The target is a DNA-binding transcriptional regulator of the MarR family from Actinoplanes, and the binder is a 123-residue nanobody.

Target sequence: MTTAVVPTPAGNLLSSSEEQFFNLFLSAAAAVHRRVSTDLVHDHSITLSDYRALRNLDVATDRRMRLQALADASFLSRSRISRMVRTFERRGFVQRERAEDDGRGWYVRLTPAGQSWLTYFEHSYAQSVRRHALSALDPAAVRAVTAAAQLLA

Starting nanobody: DVQLVESGGGLVQPGGSLRLSCVASGFTRRIPPMGWVRQAPGKGLEWVSYIFNNGNKHYADSVEGRFAISRDNAKNTLYLQMNRLKPEDTAVYYCAKEYPGPGSSPFDDKNIAGQGTQVTVSS

Predicted complex (target, then binder):
Amino acid sequence: MTTAVVPTPAGNLLSSSEEQFFNLFLSAAAAVHRRVSTDLVHDHSITLSDYRALRNLDVATDRRMRLQALADASFLSRSRISRMVRTFERRGFVQRERAEDDGRGWYVRLTPAGQSWLTYFEHSYAQSVRRHALSALDPAAVRAVTAAAQLLA
Amino acid sequence: DVQLVESGGGLVQPGGSLRLSCVASGFTRRIPPMGWVRQAPGKGLEWVSYIFNNGNKHYADSVEGRFAISRDNAKNTLYLQMNRLKPEDTAVYYCAKEYPGPGSSPFDDKNIAGQGTQVTVSS
């Protein structure tokens, strides 16, 4: 093989525009997450991860999930979700229940109080998302990003 | 901006009743959930009850059926009627707007502005 590839952008490597897209996509998502989380902590002493975990419970069947399923849906380790759930219990947002089907697992259920608090937090969440994620995008850009995100999910 | 002043505490025998009051001022656009948290000697903050502006009321399991939260909008006053008091209800009771974060001290939480009111349940 006489054709050594010494610094080449071709073949299986990313092009410059592909690298820029991927780097900006990750950086923008991380930055928006941090800014929204900062606002929620300031307003309500909850992080964006806290809010999203409660939202996952709210939309789940019977507003309950297995602890591991909640960790997976929240993109958190088992230990981090366990700590979060203990904090939620102390604040009255959730209750743990034993799983009847195997007798050893746990479900986490969103309480009626947790539902009320989640609805209240939603106002600050919506304002923060509009300020940090949506204010820089026109409707066509929002639709394009939504379509792209759906393909990647 | 929001100021909260608690009153109505005191010394009471087990089985007795007290009515706590919290006078609030400084709300502007949206009235937050209002409620009561308490701190027993040597313990952290524990939520007791909250009332939301849609009228929904929630109680901690330890007080449900014995305590009743209410709000008088004309007087900007939040009440906690405490019945069938037990020694374990002994605490400083604080009025709060919104629920304070985990591990928060009353001194460090912007949602708890007053000095609280002492409730002591003892024979």
């Amino acid at each position: 093989m006489t054709t050594a590839v010494v610094p080449t952008p071709a073949g299986n490597l990313l092009s410059s525009s592909e690298e820029q897209f991927f780097n900006l996509f990750l950086s923008a998502a991380a930055a928006v997450h941090r800014r929204v989380s900062t606002d929620l902590v300031h307003d309500h002493s909850i992080t964006l991860s806290d809010y999203r975990a409660l939202r996952n419970l709210d939309v789940a069947t019977d507003r309950r999930m297995r602890l591991q399923a909640l960790a997976d849906a929240s993109f958190l380790s088992r230990s981090r979700i366990s700590r979060m759930v203990r904090t939620f219990e102390r604040r009255g947002f959730v209750q743990r229940e034993r799983a009847e089907d195997d007798g050893r697992g746990w479900y986490v259920r969103l309480t009626p109080a947790g539902q009320s608090w989640l609805t209240y937090f939603e106002h600050s969440y919506a304002q923060s998302v509009r300020r940090h994620a949506l204010s820089a995008l026109d409707p066509a850009a929002v639709r394009a990003v939504t379509a792209a995100a759906q393909l990647l999910a | 901006d929001v100021q909260l002043v608690e009153s109505g505490g005191g010394l009471v025998q087990p089985g007795g009743s007290l009515r706590l009051s919290c006078v609030a001022s400084g709300f502007t656009r949206r009235i937050p959930p209002m409620g009561w948290v308490r701190q027993a000697p040597g313990k952290g903050l524990e939520w007791v009850s909250y009332i939301f502006n849609n009228g929904n009321k929630h109680y901690a399991d330890s007080v449900e059926g014995r305590f009743a939260i209410s709000r008088d909008n004309a007087k900007n006053t939040l009440y906690l009627q405490m019945n069938r008091l037990k020694p374990e209800d002994t605490a400083v009771y604080y009025c709060a707007k919104e629920y304070p974060g985990p591990g928060s001290s009353p001194f460090d939480d912007k949602n708890i502005a007053g000095q609280g009111t002492q409730v002591t349940v003892s024979s």

The site is largely helical and draws on three stretches of the target: Val41 to Ser45, Thr87 to Gln95, and Pro112 to Phe121. Residues are numbered sequentially along each chain, without an antibody numbering scheme. All structures here are modeled, and every effect on binding is a prediction rather than a measurement.

## Round 1: position 100

Judged against the starting design, mutating binder proline 100 to phenylalanine confers improved predicted binding. Pro100 only grazes target Arg91, whereas Phe100 hydrogen bonds to it through the binder's backbone. The benefit may owe more to lifting proline's backbone constraints than to adding an aromatic ring. This variant becomes the incumbent, the best design so far and the basis for further mutations.

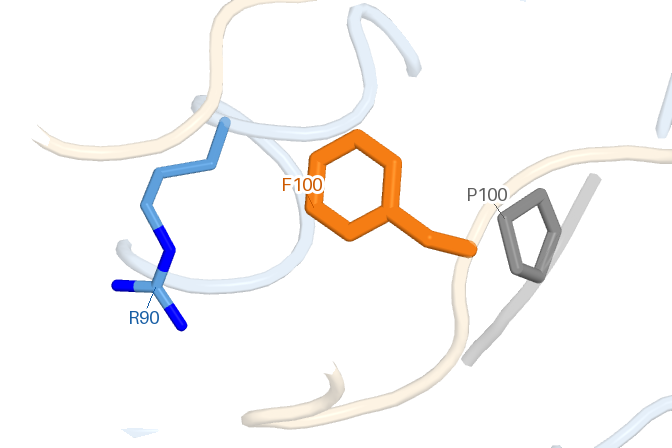
Proline 100 to phenylalanine, with the old side chain in gray, the new one in orange and target Arg90 in blue. Throughout, dashed lines are the polar contacts of just the one model drawn; the text counts only contacts that most of the models share.

## Round 2: position 50

The likely effect of tyrosine 50 to leucine is that modeled binding gets weaker. In the incumbent, binder Tyr50 rests against target Trp117 and hydrogen bonds to the backbone of target Arg91. Leucine keeps the packing but has no hydroxyl for the bond. The pose shifts, adding contacts with target Ser116 and Tyr120, while binder Trp47 leaves target Arg91 and Gly92 and binder Asp61 loses its bond to target Gln95. Tyr50 stays.

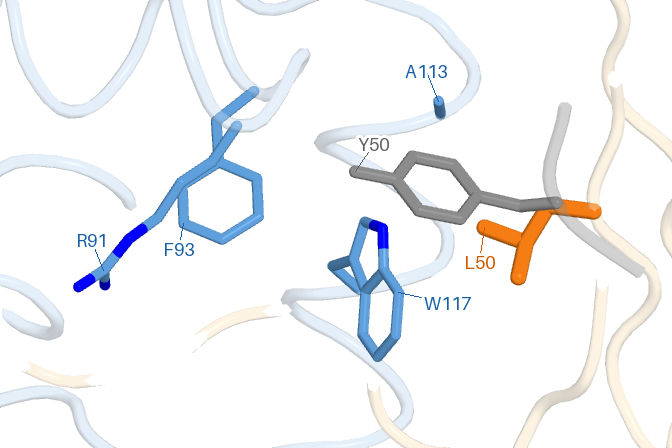
Tyrosine 50 to leucine, with target Arg91, Phe93, Ala113 and Trp117.

## Round 3: positions 50, 56 and 98

For the variant combining tyrosine 50 to tryptophan, asparagine 56 to glycine and glutamate 98 to tyrosine, predicted affinity falls sharply relative to the incumbent. The mutations remove the Tyr50 hydroxyl, a faint contact between Asn56 and target Ser116, and the carboxylate of Glu98, which hydrogen bonds to target Tyr120. The variant cannot be placed reliably on the target, and the loss cannot be assigned to any one mutation. None is kept.

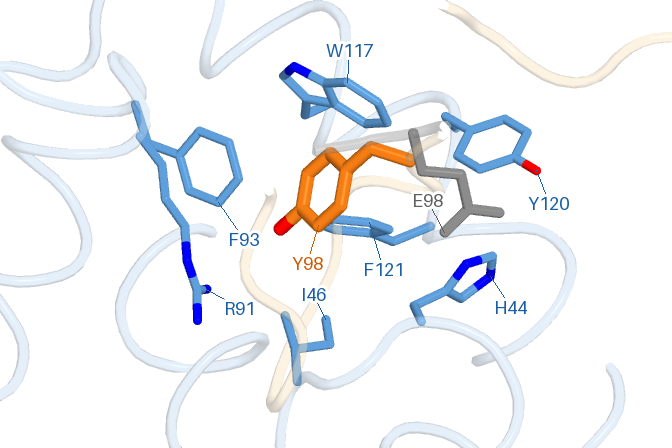
Glutamate 98 to tyrosine, laid onto the incumbent's pose, with target residues including His44, Trp117 and Tyr120.

## Round 4: position 98

Against the target, the glutamate 98 to isoleucine variant is predicted to perform far worse than the incumbent. Binder Glu98 lies against target Trp117 and Tyr120 and hydrogen bonds to the latter. Isoleucine is branched and nonpolar, so it may spoil both the fit and the bond, although the variant's pose is too uncertain to confirm this. Glu98 stays.

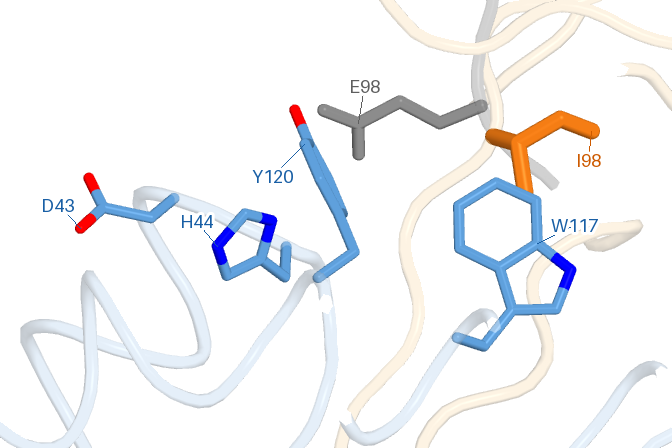
Glutamate 98 to isoleucine, laid onto the incumbent's pose, with target Asp43, His44, Trp117 and Tyr120.

## Round 5: position 52

Compared with the incumbent, phenylalanine 52 to tryptophan confers greatly diminished predicted binding. Binder Phe52 sits against target Ser116 and Trp117, while the variant yields no dependable complex. The larger indole ring may not fit against this helix, and Phe52 is retained.

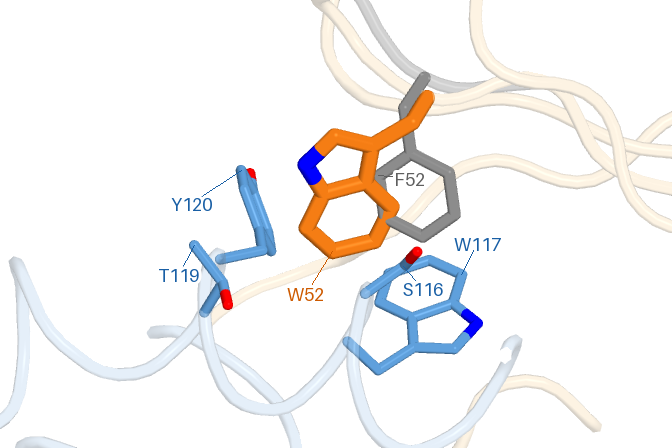
Phenylalanine 52 to tryptophan, laid onto the incumbent's pose, with target Ser116, Trp117, Thr119 and Tyr120.

## Round 6: position 58

The expected effect of histidine 58 to phenylalanine is stronger binding than the incumbent's. Both rings cover target Pro112, Ala113 and Ser116, but phenylalanine gives up the hydrogen bond to Ser116. Elsewhere, target Arg90 gains a bond to the backbone of binder Leu45 and packing from binder Phe100, which may outweigh that loss. The Phe58 variant becomes the incumbent.

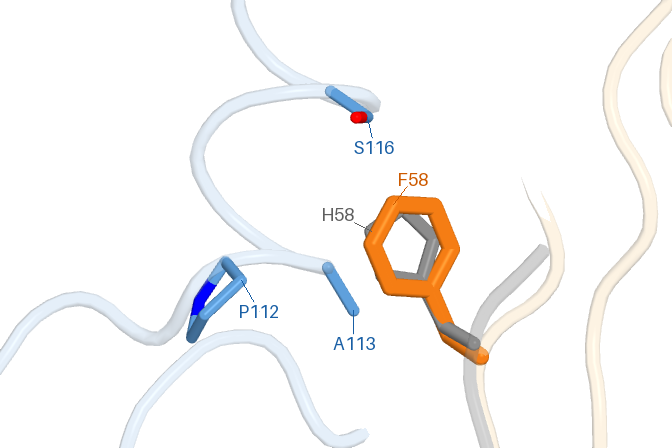
Histidine 58 to phenylalanine, with target Pro112, Ala113 and Ser116.

## Round 7: position 56

For the asparagine 56 to threonine variant, computed affinity falls far below that of the incumbent. Binder Asn56 merely brushes target Ser116, and Thr56 makes no lasting contact. Both contacts with target Arg90 gained in round 6 also disappear. The small local change does not explain so large a drop. The incumbent keeps Asn56.

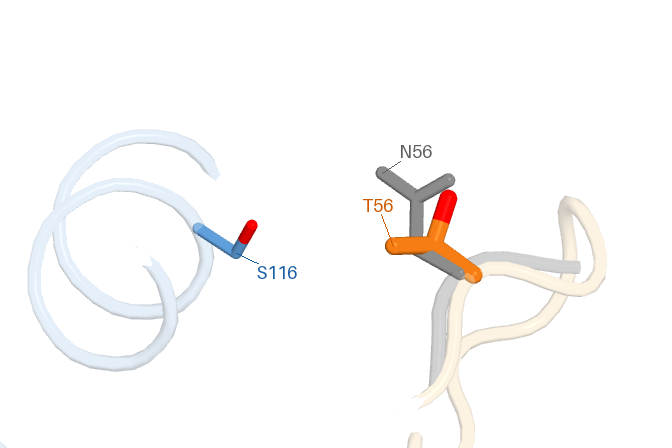
Asparagine 56 to threonine, with target Ser116.

## Round 8: position 52

The phenylalanine 52 to tryptophan variant, now carrying Phe58, is predicted to perform far worse than the incumbent. Where Phe52 meets target Ser116 and Trp117, tryptophan again leaves the pose unresolved. The same result in two backgrounds suggests a problem local to this position, and the mutation is dropped.

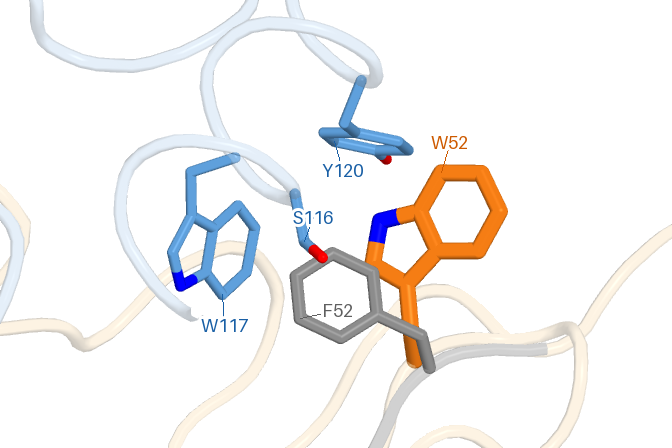
Phenylalanine 52 to tryptophan, laid onto the incumbent's pose, with target Ser116, Trp117 and Tyr120.

## Round 9: position 52

Judged against the incumbent, phenylalanine 52 to tyrosine confers much poorer predicted binding. Only a hydroxyl is added to the ring that contacts target Ser116 and Trp117, yet no reliable placement emerges. Taken with the tryptophan results, this suggests a snug space with little tolerance for extra bulk or polarity. Phe52 stays.

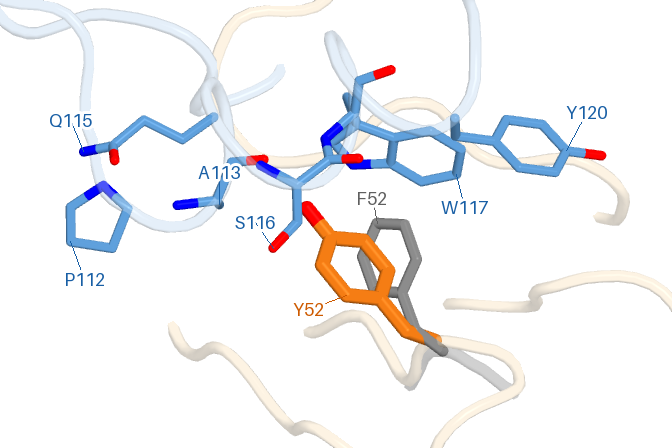
Phenylalanine 52 to tyrosine, laid onto the incumbent's pose, with target residues including Ser116, Trp117 and Tyr120.

## Round 10: position 50

The likely effect of tyrosine 50 to phenylalanine is that modeled binding gets much weaker than the incumbent's. The ring that lay against target Trp117 remains, but the hydroxyl that bonded to the backbone of target Arg91 is gone. The new contacts cannot be modeled with confidence. Since leucine also lacks this hydroxyl, the bond plausibly helps fix the pose. Tyr50 is retained.

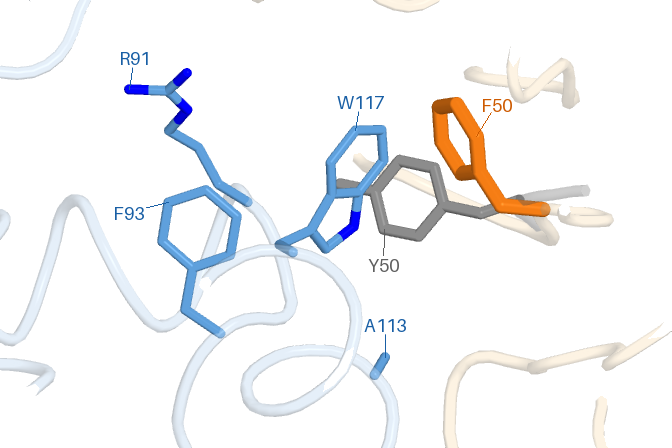
Tyrosine 50 to phenylalanine, laid onto the incumbent's pose, with target Arg91, Phe93, Ala113 and Trp117.

## Round 11: positions 56, 58 and 99

For the variant combining asparagine 56 to threonine, phenylalanine 58 to histidine and tyrosine 99 to threonine, predicted affinity rises relative to the incumbent. Binder Thr99 keeps tyrosine's packing against target Phe93, Trp117 and Phe121, but loses its contact with Arg91 and its bond to the His44 backbone. Binder His58 restores the bond to target Ser116, which Thr56 only skims.

Elsewhere, binder Trp47 reaches target Ala113, binder Glu98 settles against target His44, and the backbone of binder Pro102 bonds to target Arg90 as Phe100 loses contact with it. The mutations at 56 and 58 run against rounds 7 and 6, which points toward Thr99, but no variant isolates it and the effects may depend on one another. All three are carried forward.

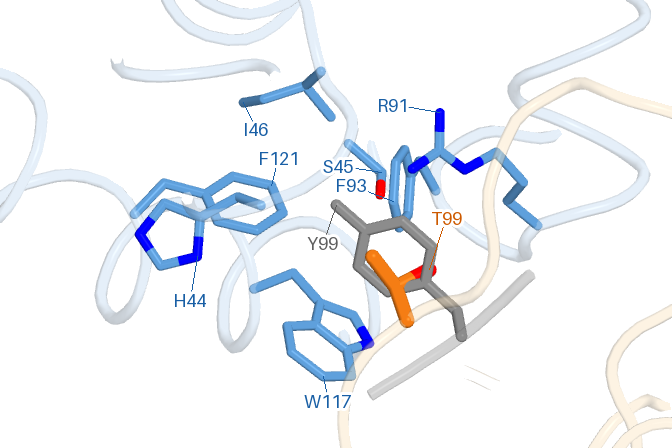
Tyrosine 99 to threonine, with target residues including His44, Arg91, Phe93, Trp117 and Phe121.

## Round 12: position 50

Against the target, the tyrosine 50 to aspartate variant is expected to perform far worse than the incumbent. Binder Asp50 hydrogen bonds to target Trp117, but loses tyrosine's packing there and its bond to the target Arg91 backbone. Binder Thr99 also parts from target Phe93, and binder Pro102 loses its bond to target Arg90. A short, charged side chain seems unable to replace tyrosine's reach and surface, so Tyr50 stays.

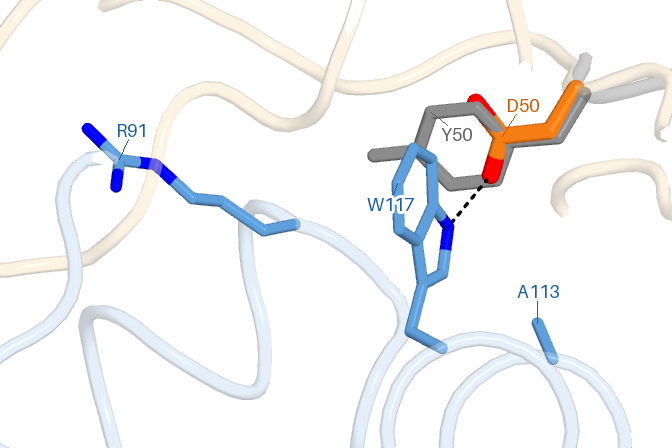
Tyrosine 50 to aspartate, with target Arg91, Ala113 and Trp117.

## Round 13: position 99

Relative to the incumbent, threonine 99 to aspartate confers diminished predicted binding. Binder Asp99 forms a salt bridge with target Arg91 and still touches Phe93 and Trp117, but loses Phe121. Binder Glu98 also stops packing against target His44. The cost of placing a charge among aromatic rings may exceed the gain from the salt bridge. Thr99 is retained.

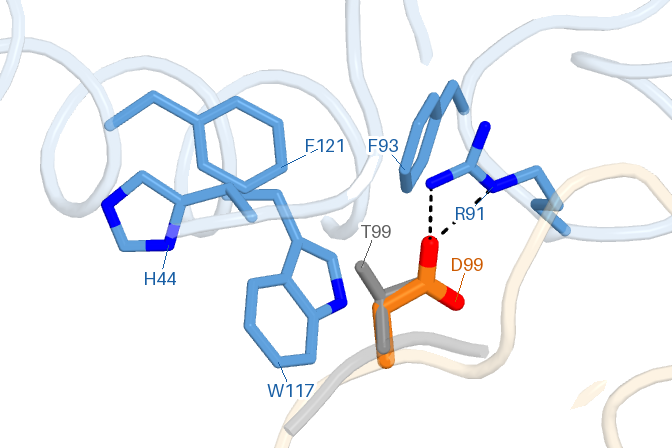
Threonine 99 to aspartate, with target His44, Arg91, Phe93, Trp117 and Phe121.

## Round 14: position 56

The predicted effect of threonine 56 to tyrosine is that binding gets far weaker than the incumbent's. Binder Thr56 hardly reaches target Ser116, and the tyrosine variant gives no trustworthy pose. Crowding by the large ring is possible, but the contacts do not establish a cause. Thr56 stays.

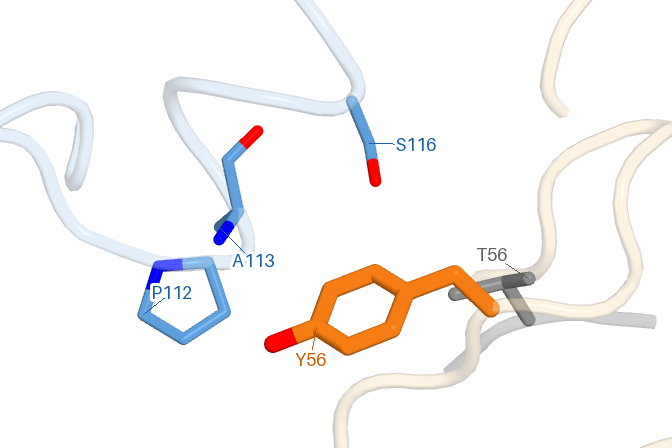
Threonine 56 to tyrosine, laid onto the incumbent's pose, with target Pro112, Ala113 and Ser116.

## Round 15: position 100

For the phenylalanine 100 to leucine variant, computed affinity stays about level with the incumbent's. Both residues lie against target Arg91 and bond to it through their backbone, suggesting that an aromatic ring is dispensable here. The backbone of binder Gly103 gains a bond to target Arg90, while binder Glu98 loses packing against target His44 and Trp117. The incumbent keeps Phe100.

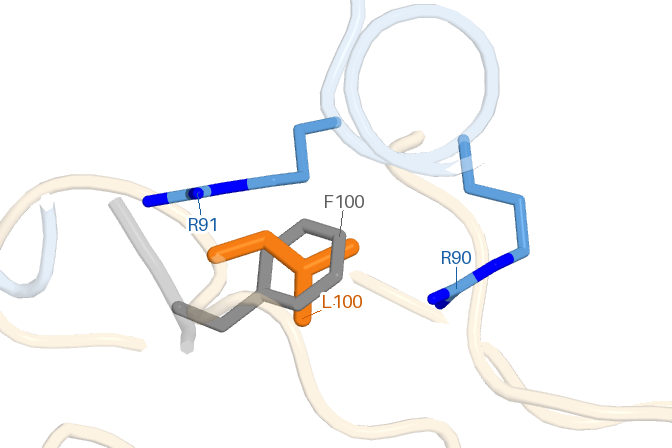
Phenylalanine 100 to leucine, with target Arg90 and Arg91.

## The best design and what the target favors

The round 11 variant ranks highest, with a confidently modeled interface and far better predicted binding than the start. It differs from the start by asparagine 56 to threonine, tyrosine 99 to threonine and proline 100 to phenylalanine.

Final nanobody: DVQLVESGGGLVQPGGSLRLSCVASGFTRRIPPMGWVRQAPGKGLEWVSYIFNNGTKHYADSVEGRFAISRDNAKNTLYLQMNRLKPEDTAVYYCAKETFGPGSSPFDDKNIAGQGTQVTVSS

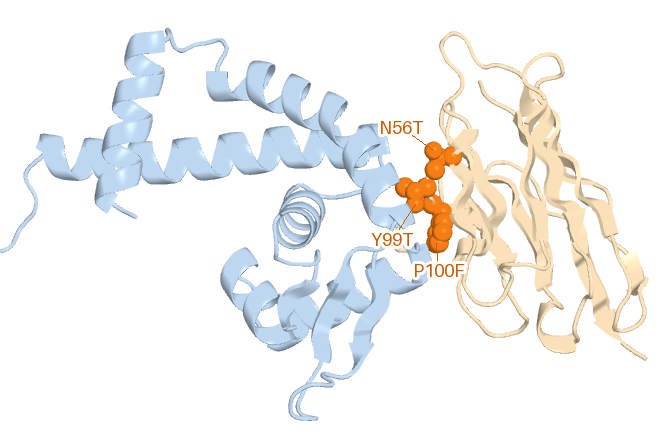
The whole final complex, with the target in pale blue, the binder in pale orange and side chains that differ from the start as orange spheres.

The predictions favor a binder that surrounds target Trp117 with close packing and makes backbone-mediated hydrogen bonds at Arg90 and Arg91. Three binder residues outperform every replacement tried: Tyr50, with both ring and hydroxyl; Phe52, with an unsubstituted ring; and Glu98, whose carboxylate bonds to target His44 and Tyr120. Binder Pro33 and Trp47 add packing but are untested.

The models also favor a small, uncharged threonine at 99 against the target's aromatic cluster, and phenylalanine or leucine over proline at 100. Position 58 accepts histidine or phenylalanine. Position 56 is sensitive despite its slight contact, with threonine faring well only alongside His58 and Thr99. The predictions argue against extra bulk at 52 or 56, loss of the tyrosine at 50, isoleucine at 98, and aspartate at 99, even though it adds a salt bridge.